Mutational analysis of a minibinder against a thioesterase domain-containing protein

The target is a thioesterase domain-containing protein from the Terrabacteria group, or possibly one domain of it: MTSREQNIRQAFEGDPYANAQGFRITEVTETEITVSLIVRDDQINFHGGTHGGVLFSLADCAFSLASNAHGDPAVAIDTHLAITSPSGAGDELTATAREMTLGRSLATYRVDVARGDGRIVGLFTGTVFVRSAGG

The starting design is a minibinder of 74 residues: GPEIFLHVTVLYDDDAGKPLVPVSYLVREDGRDRSGFISAEDLEEDQARFKNLPPEVLAAVRAALAARGIELAD

Computed backbone of the complex, before any changes:
Amino acid sequence: MTSREQNIRQAFEGDPYANAQGFRITEVTETEITVSLIVRDDQINFHGGTHGGVLFSLADCAFSLASNAHGDPAVAIDTHLAITSPSGAGDELTATAREMTLGRSLATYRVDVARGDGRIVGLFTGTVFVRSAGG
Amino acid sequence: GPEIFLHVTVLYDDDAGKPLVPVSYLVREDGRDRSGFISAEDLEEDQARFKNLPPEVLAAVRAALAARGIELAD
Repeated sequence: MTSREQNIRQAFEGDPYANAQGFRITEVTETEITVSLIVRDDQINFHGGTHGGVLFSLADCAFSLASNAHGDPAVAIDTHLAITSPSGAGDELTATAREMTLGRSLATYRVDVARGDGRIVGLFTGTVFVRSAGG
Repeated sequence: GPEIFLHVTVLYDDDAGKPLVPVSYLVREDGRDRSGFISAEDLEEDQARFKNLPPEVLAAVRAALAARGIELAD
């Protein structure tokens, strides 16, 4: 197991909110991290769809793991979620985070949240400030 | 026409005034999703990346930047 994957799994183990929500790491590659959820009945909003806070938290979890995977301190400075399709209880949602290479001190990540049929239900963007070595 | 979900963020560091402009998009047409992401550390140095966006997305990006006083070169 790489140090990147060790960092990711250790951070996830230390996240009581993510674990209590039922989030699971389902894939770690060199470039991507996937965090998954089967939406529960207590995670729906008053319209019967997946709560926007649950969608945000799932994408944010994947983003946070990806942005802190290298071990350098990374501080989130901007996040955005567009909700692009409905989902609900019983759906399996997968949040896949990818690093979009940017600059020396800023890194931006894209997280696509998809349901089991492949439809994108959330389009998430997050930007971190990263303290590089020596800086 | 197609549905377009677009997020454009303009970020500045404290001492340079050079924008970093992450652009995230999803184009949904005929039940198919087409998505992408682009960002440039220096807008002036990397404008070619923005010109490779789908035309409807580029038009929306130009409008969003213009509202913030920023123009992409032709």

The site on the target consists of strands and their adjoining loops. The strands mix threonines and hydrophobic residues, including Met100, Leu106 and Leu123, with Asp78, His80, Arg110 and Asp112. The loops supply Thr84 and Ser85, Gly103 to Ser105, and Gly118 to Ile120. All structures and binding effects described here are predicted by computation, and none has been measured. Each mutant is made from the best design so far, called the parent, and mutations always refer to the binder.

The first mutant combines H7N in the binder's first strand with L26V and R28H in its second. The starting design has no reliable placement on the target, so its residues have no assignable contacts. Predicted binding is weaker. The mutant cannot be placed reliably either, which leaves the loss unexplained.

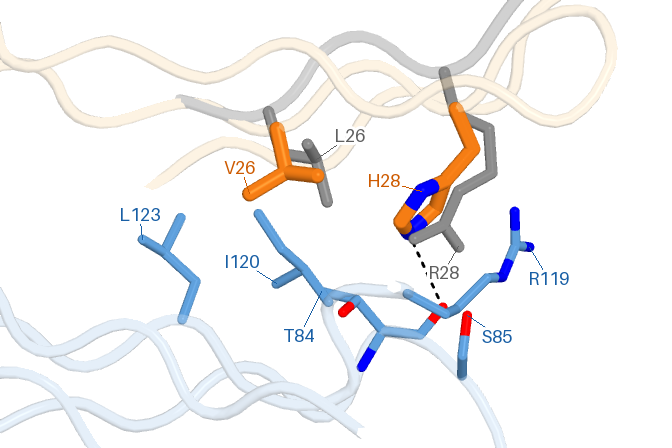
R28H and L26V are shown near target Thr84, Ser85, Arg119, Ile120 and Leu123, with old side chains in gray, new ones in orange and target residues in blue. Each close-up shows one of several predicted models, with close polar atoms joined by dashes; the text goes by what most predictions agree on, which may be fewer bonds.

F5L, D33E and E41M alter the first strand, the third strand and a loop, again at positions without known partners. This mutant is inferior by the score, and its position on the target remains uncertain.

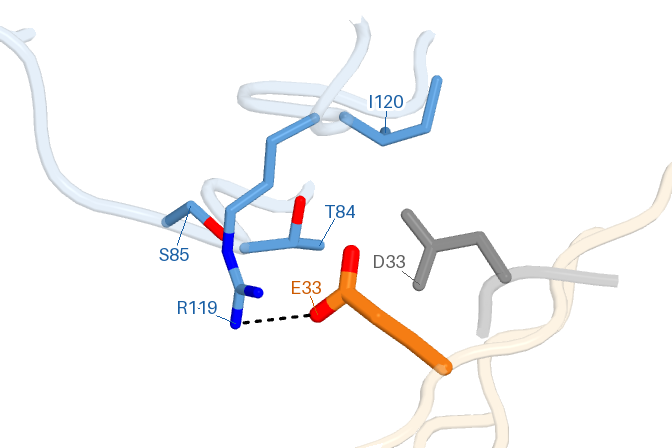
D33E is shown with target Thr84, Ser85, Arg119 and Ile120.

H7Y, R28N and S39Y put two tyrosines on the strands and exchange an arginine for a short amide. By the model, the result is less likely to bind, and no dependable contacts emerge to suggest why.

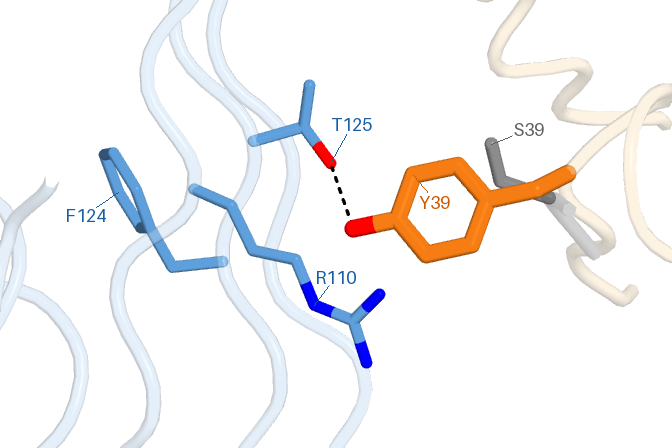
S39Y is shown with target Arg110, Phe124 and Thr125, with the parent laid onto the mutant's pose.

Y25D, made alone, replaces an aromatic ring in the second strand with a small acid. The change is computed to be unfavorable. Neither design has a trustworthy pose, but aspartate generally suits strands poorly, so the cost may lie in the binder's own fold.

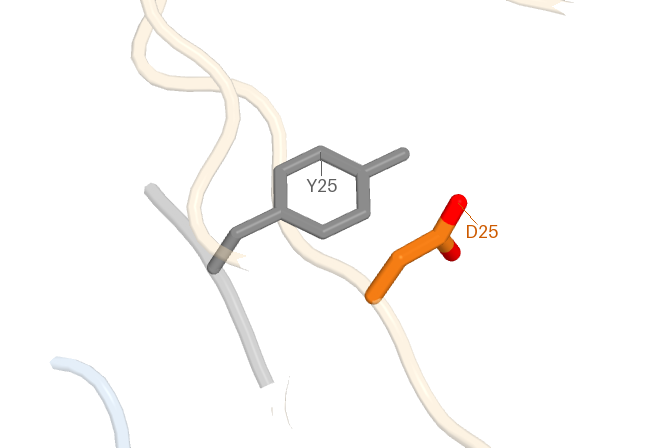
Y25D is shown with the parent laid onto the mutant's pose and no target residue close enough to draw.

R28P places a proline in the same strand. The modelled interaction gets weaker, still without a settled pose. Proline lacks the amide hydrogen used in strand pairing, although loss of the arginine could matter as much.

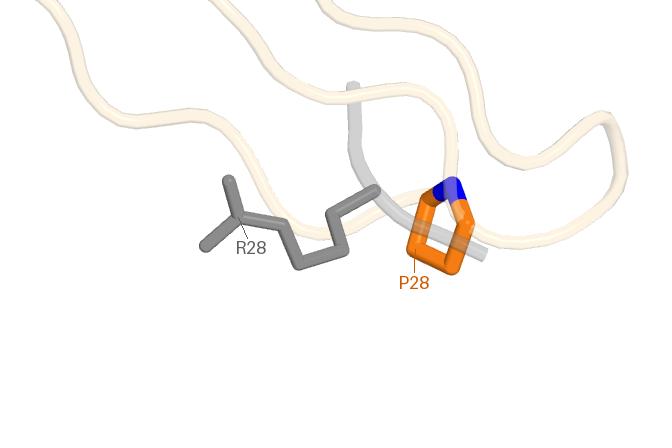
R28P is shown with the parent laid onto the mutant's pose and no target residue within drawing range.

L11D and L20T exchange leucines in the first and second strands for polar residues. Predicted binding is about the same and the placement stays unresolved, so the starting design remains the parent.

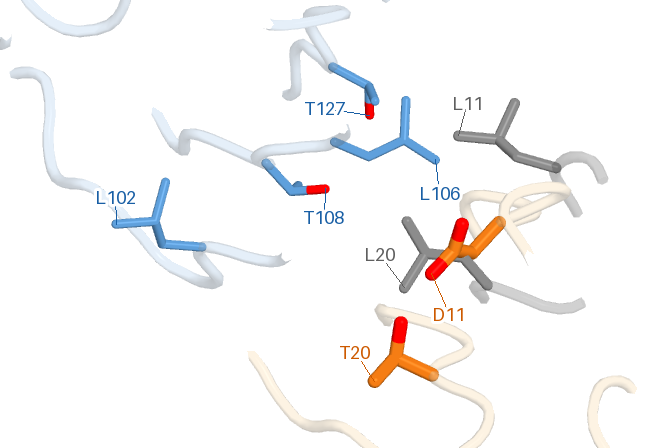
L11D and L20T are shown with target Leu102, Leu106, Thr108 and Thr127.

L20R and S39I bring a long cationic side chain to the second strand and a branched hydrophobic one to the third, where the old residues have no defined contacts. Predicted binding is stronger, and this mutant becomes the parent. The binder now adopts a credible pose, with Arg20 against target Leu106 and Ile39 against target Thr101. Nonpolar contact from the isoleucine and the arginine's stem may help seat the sheet, but their contributions cannot be separated.

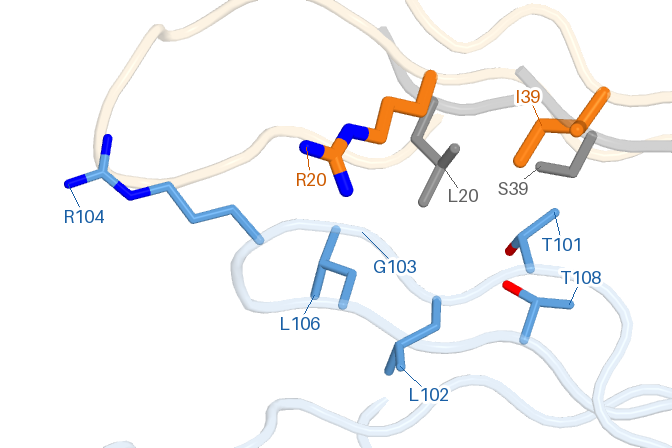
L20R and S39I are shown with target Thr101, Leu102, Gly103, Arg104, Leu106 and Thr108.

H7K and R28F come next. In the parent, His7 hydrogen-bonds to target Asp78 and rests against His80 and Thr125. Binder Arg28 hydrogen-bonds to target Ser85 and the backbone of Thr84 and Ile120, while lying against Arg119 despite their like charges. The mutant is far inferior by the score and has no dependable pose. Phenylalanine cannot make the arginine's hydrogen bonds, a plausible cause, though losing the histidine may contribute.

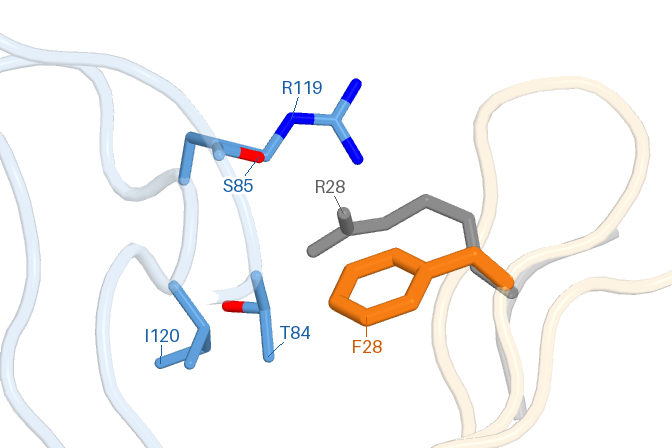
R28F is shown with target Thr84, Ser85, Arg119 and Ile120, with the mutant laid onto the parent's pose.

D15W and Y25L replace a loop aspartate that forms a salt bridge with target Arg104 and a tyrosine that makes a backbone hydrogen bond with target Arg110. The pair is computed to be unfavorable, and the placement becomes uncertain. Tryptophan offers no charge to complement Arg104, while leucine might support the strand less well than tyrosine.

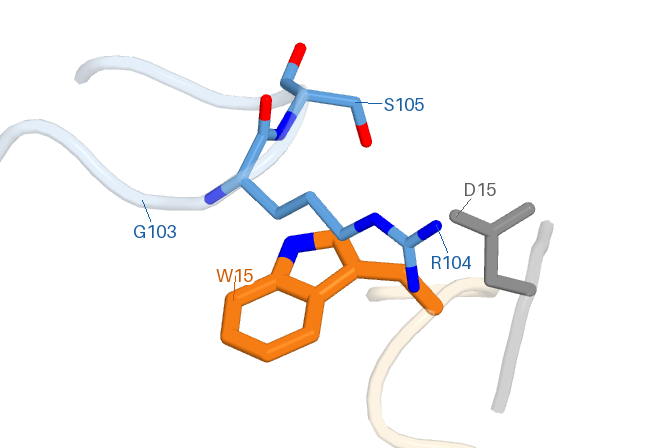
D15W is shown with target Gly103, Arg104 and Ser105, with the mutant laid onto the parent's pose.

G17D and R20V change a glycine with no persistent target contact and the arginine lying against target Leu106. The modelled interaction is essentially unchanged, and the parent is kept. Valine also meets Leu106, suggesting that this contact needs nonpolar surface more than charge.

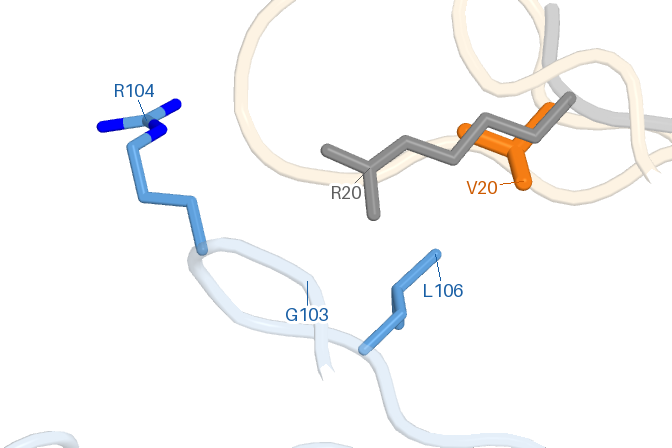
R20V is shown with target Gly103, Arg104 and Leu106.

D14P, P22D and S35V are introduced together. Binder Asp14 has no lasting partner, Pro22 grazes target Thr108, and Ser35 hydrogen-bonds to target Arg110. By the model, this mutant is more likely to bind, and all three mutations are carried forward. Pro14 sits against target Leu106, Asp22 still only grazes Thr108, and Val35 lightly brushes Arg110, Asp112, Ile120 and Leu123.

Nearby, binder Asp15 gains hydrogen bonds to target Ser105 and the backbone of Arg104 and Ser105. Binder His7 loses its contacts with Asp78 and Thr125, and Phe5 leaves target Ala82. Proline may stiffen the loop and present Asp15 well enough to outweigh these losses, but no mutant isolates that effect.

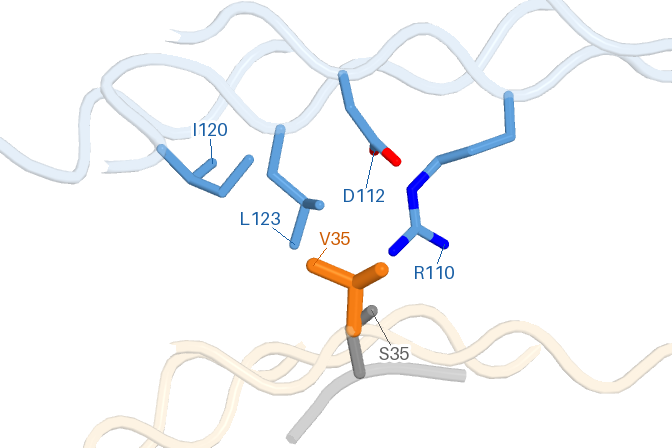
S35V is shown with target Arg110, Asp112, Ile120 and Leu123.

E41Y and R49K alter a loop glutamate that just reaches target Thr101 and a helix arginine with no stable target contact. The mutant is superior by the score and becomes the parent. Tyr41 hydrogen-bonds to Thr101, whereas Lys49 finds no regular partner. The tyrosine is thus the likelier contributor, although it is not tested alone.

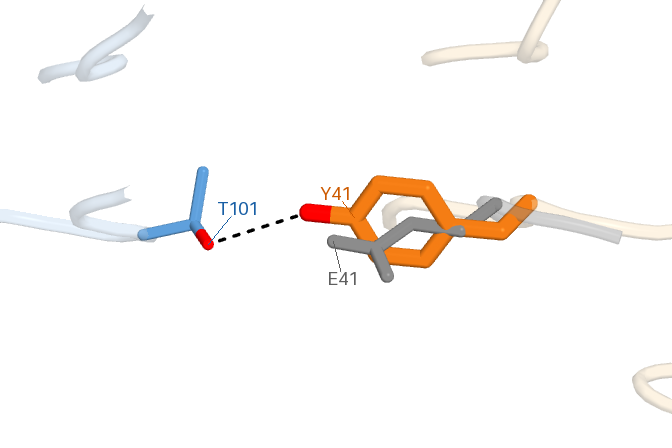
E41Y is shown with target Thr101.

S24F and G36D enlarge two small strand residues. Binder Ser24 lightly touches target Arg110, Leu123 and Thr125, and Gly36 makes a backbone hydrogen bond with Arg110. Predicted binding is far weaker, and the binder no longer docks convincingly. An acid near Arg110 might seem attractive, but the surfaces probably lie too close here to admit one or both larger side chains.

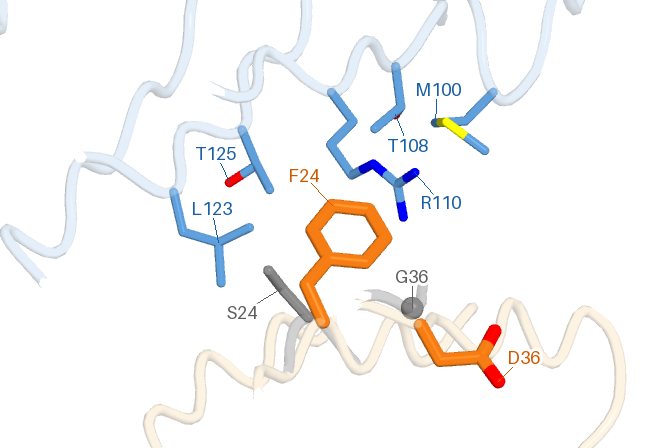
S24F and G36D are shown with target Met100, Thr108, Arg110, Leu123 and Thr125.

D15L, Y25F and R28Q revisit three positions. In the parent, Asp15 hydrogen-bonds to target Arg104 and Ser105, Tyr25 has its backbone bond with Arg110, and Arg28 links Thr84, Ser85 and Ile120. The modelled interaction gets much weaker. Leu15 has no sustained contact, and binder Pro14 comes away from Leu106. Gln28 retains contact with Ser85, Arg119 and Ile120 but not the bond to Thr84. Phe25 keeps the backbone bond, and binder Val35 settles against Arg110. The lost contacts point toward positions 15 and 28, without distinguishing their shares.

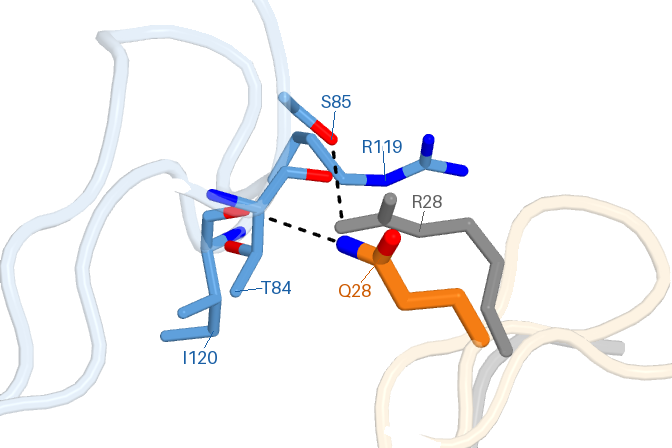
R28Q is shown with target Thr84, Ser85, Arg119 and Ile120.

R28L changes only the arginine that bonds to target Thr84, Ser85 and Ile120 and sits near the positive charge of Arg119. It is computed to be highly unfavorable, leaving no reliable pose. The arginine's reach and hydrogen bonds apparently count for more than any repulsion from Arg119, which is consistent with the losses in every other mutant that replaces it.

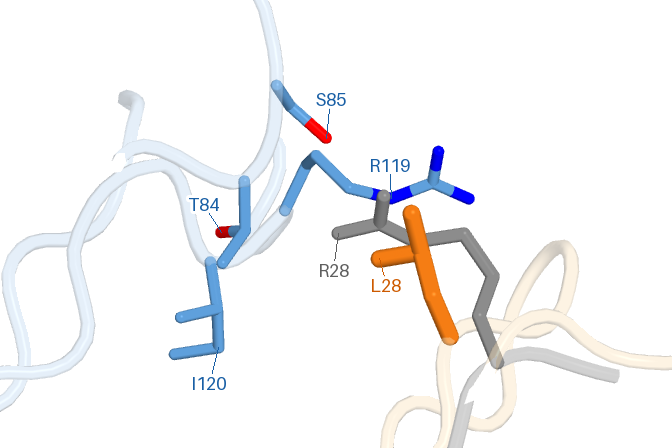
R28L is shown with target Thr84, Ser85, Arg119 and Ile120.

T9R lengthens a first-strand residue that scarcely reaches target Asp78. Predicted binding is stronger, and the mutation is retained. Arg9 forms a salt bridge with Asp78 and a hydrogen bond to target Thr127, while binder Tyr41 loses its bond to Thr101. The long cationic side chain probably spans a gap that threonine cannot, more than repaying that loss.

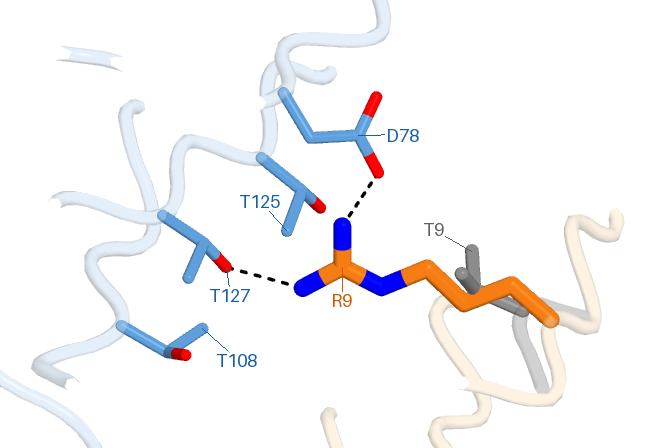
T9R is shown with target Asp78, Thr108, Thr125 and Thr127.

R20L and V35S replace an arginine that now hydrogen-bonds to target Thr108 and a valine that skims target Arg110, Asp112, Ile120 and Leu123. By the model, the mutant is far less likely to bind. Ser35 regains its bond to Arg110, binder Phe37 also meets Arg110, and binder Gly31 adds a backbone bond with Arg119. However, Leu20 holds no steady contact, binder Pro14 leaves Leu106, and Asp15 loses target Gly103 and the backbone of Arg104. Loosening of this binder loop may outweigh the gains. Since valine is tolerated at position 20 in an earlier parent, loss of the arginine alone is an uncertain explanation.

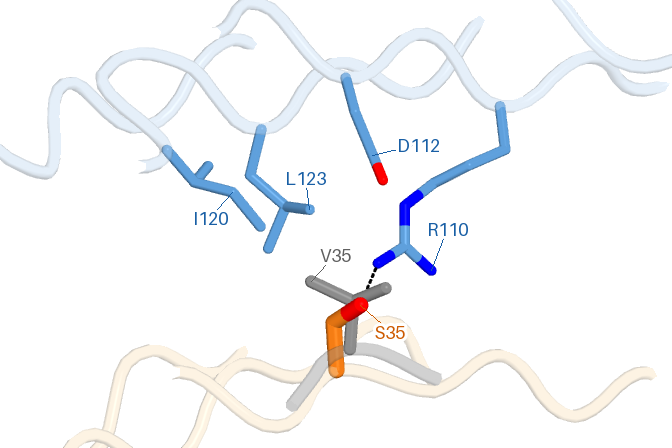
V35S is shown with target Arg110, Asp112, Ile120 and Leu123.

The best design carries T9R, D14P, L20R, P22D, S35V, S39I, E41Y and R49K. Its predicted binding is far stronger than that of the starting design, and its interface is modelled with confidence.

Its sequence is: GPEIFLHVRVLYDPDAGKPRVDVSYLVREDGRDRVGFIIAYDLEEDQAKFKNLPPEVLAAVRAALAARGIELAD

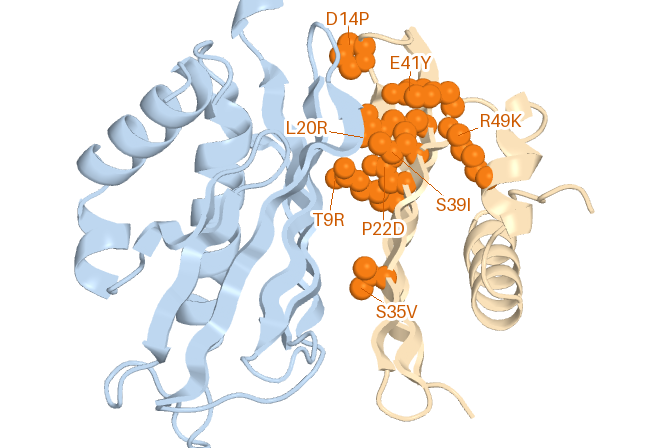
The final complex is shown with the target in pale blue, the binder in pale orange and side chains that differ from the start as orange spheres.

Against this target, the predictions favor a binder sheet that lies close to the target's strands and anchors itself to the loops through polar side chains. The best-isolated preferences are for arginine at binder position 28, bonding to target Thr84, Ser85 and Ile120, and at position 9, pairing with Asp78. Combined mutations also support aspartate at 15, bonding to the target loop around Ser105, with proline at 14 against Leu106. Binder Arg20 adds a hydrogen bond to Thr108, and Asp33 one to the backbone of Ile120.

Aromatic and hydrophobic residues supply the modelled packing: binder Phe5 on target Thr84, His7 on His80, Leu26 on Ile120, Ile39 on Thr101, and Phe37 on Met100, Thr108 and Thr125. Opposite target Arg110, the predictions favor keeping the small Ser24 and Gly36. They disfavor enlarging that pair together, replacing Arg28 even to relieve a like charge, and combinations that put a hydrophobic residue at 15 or loosen its loop in exchange for contacts elsewhere.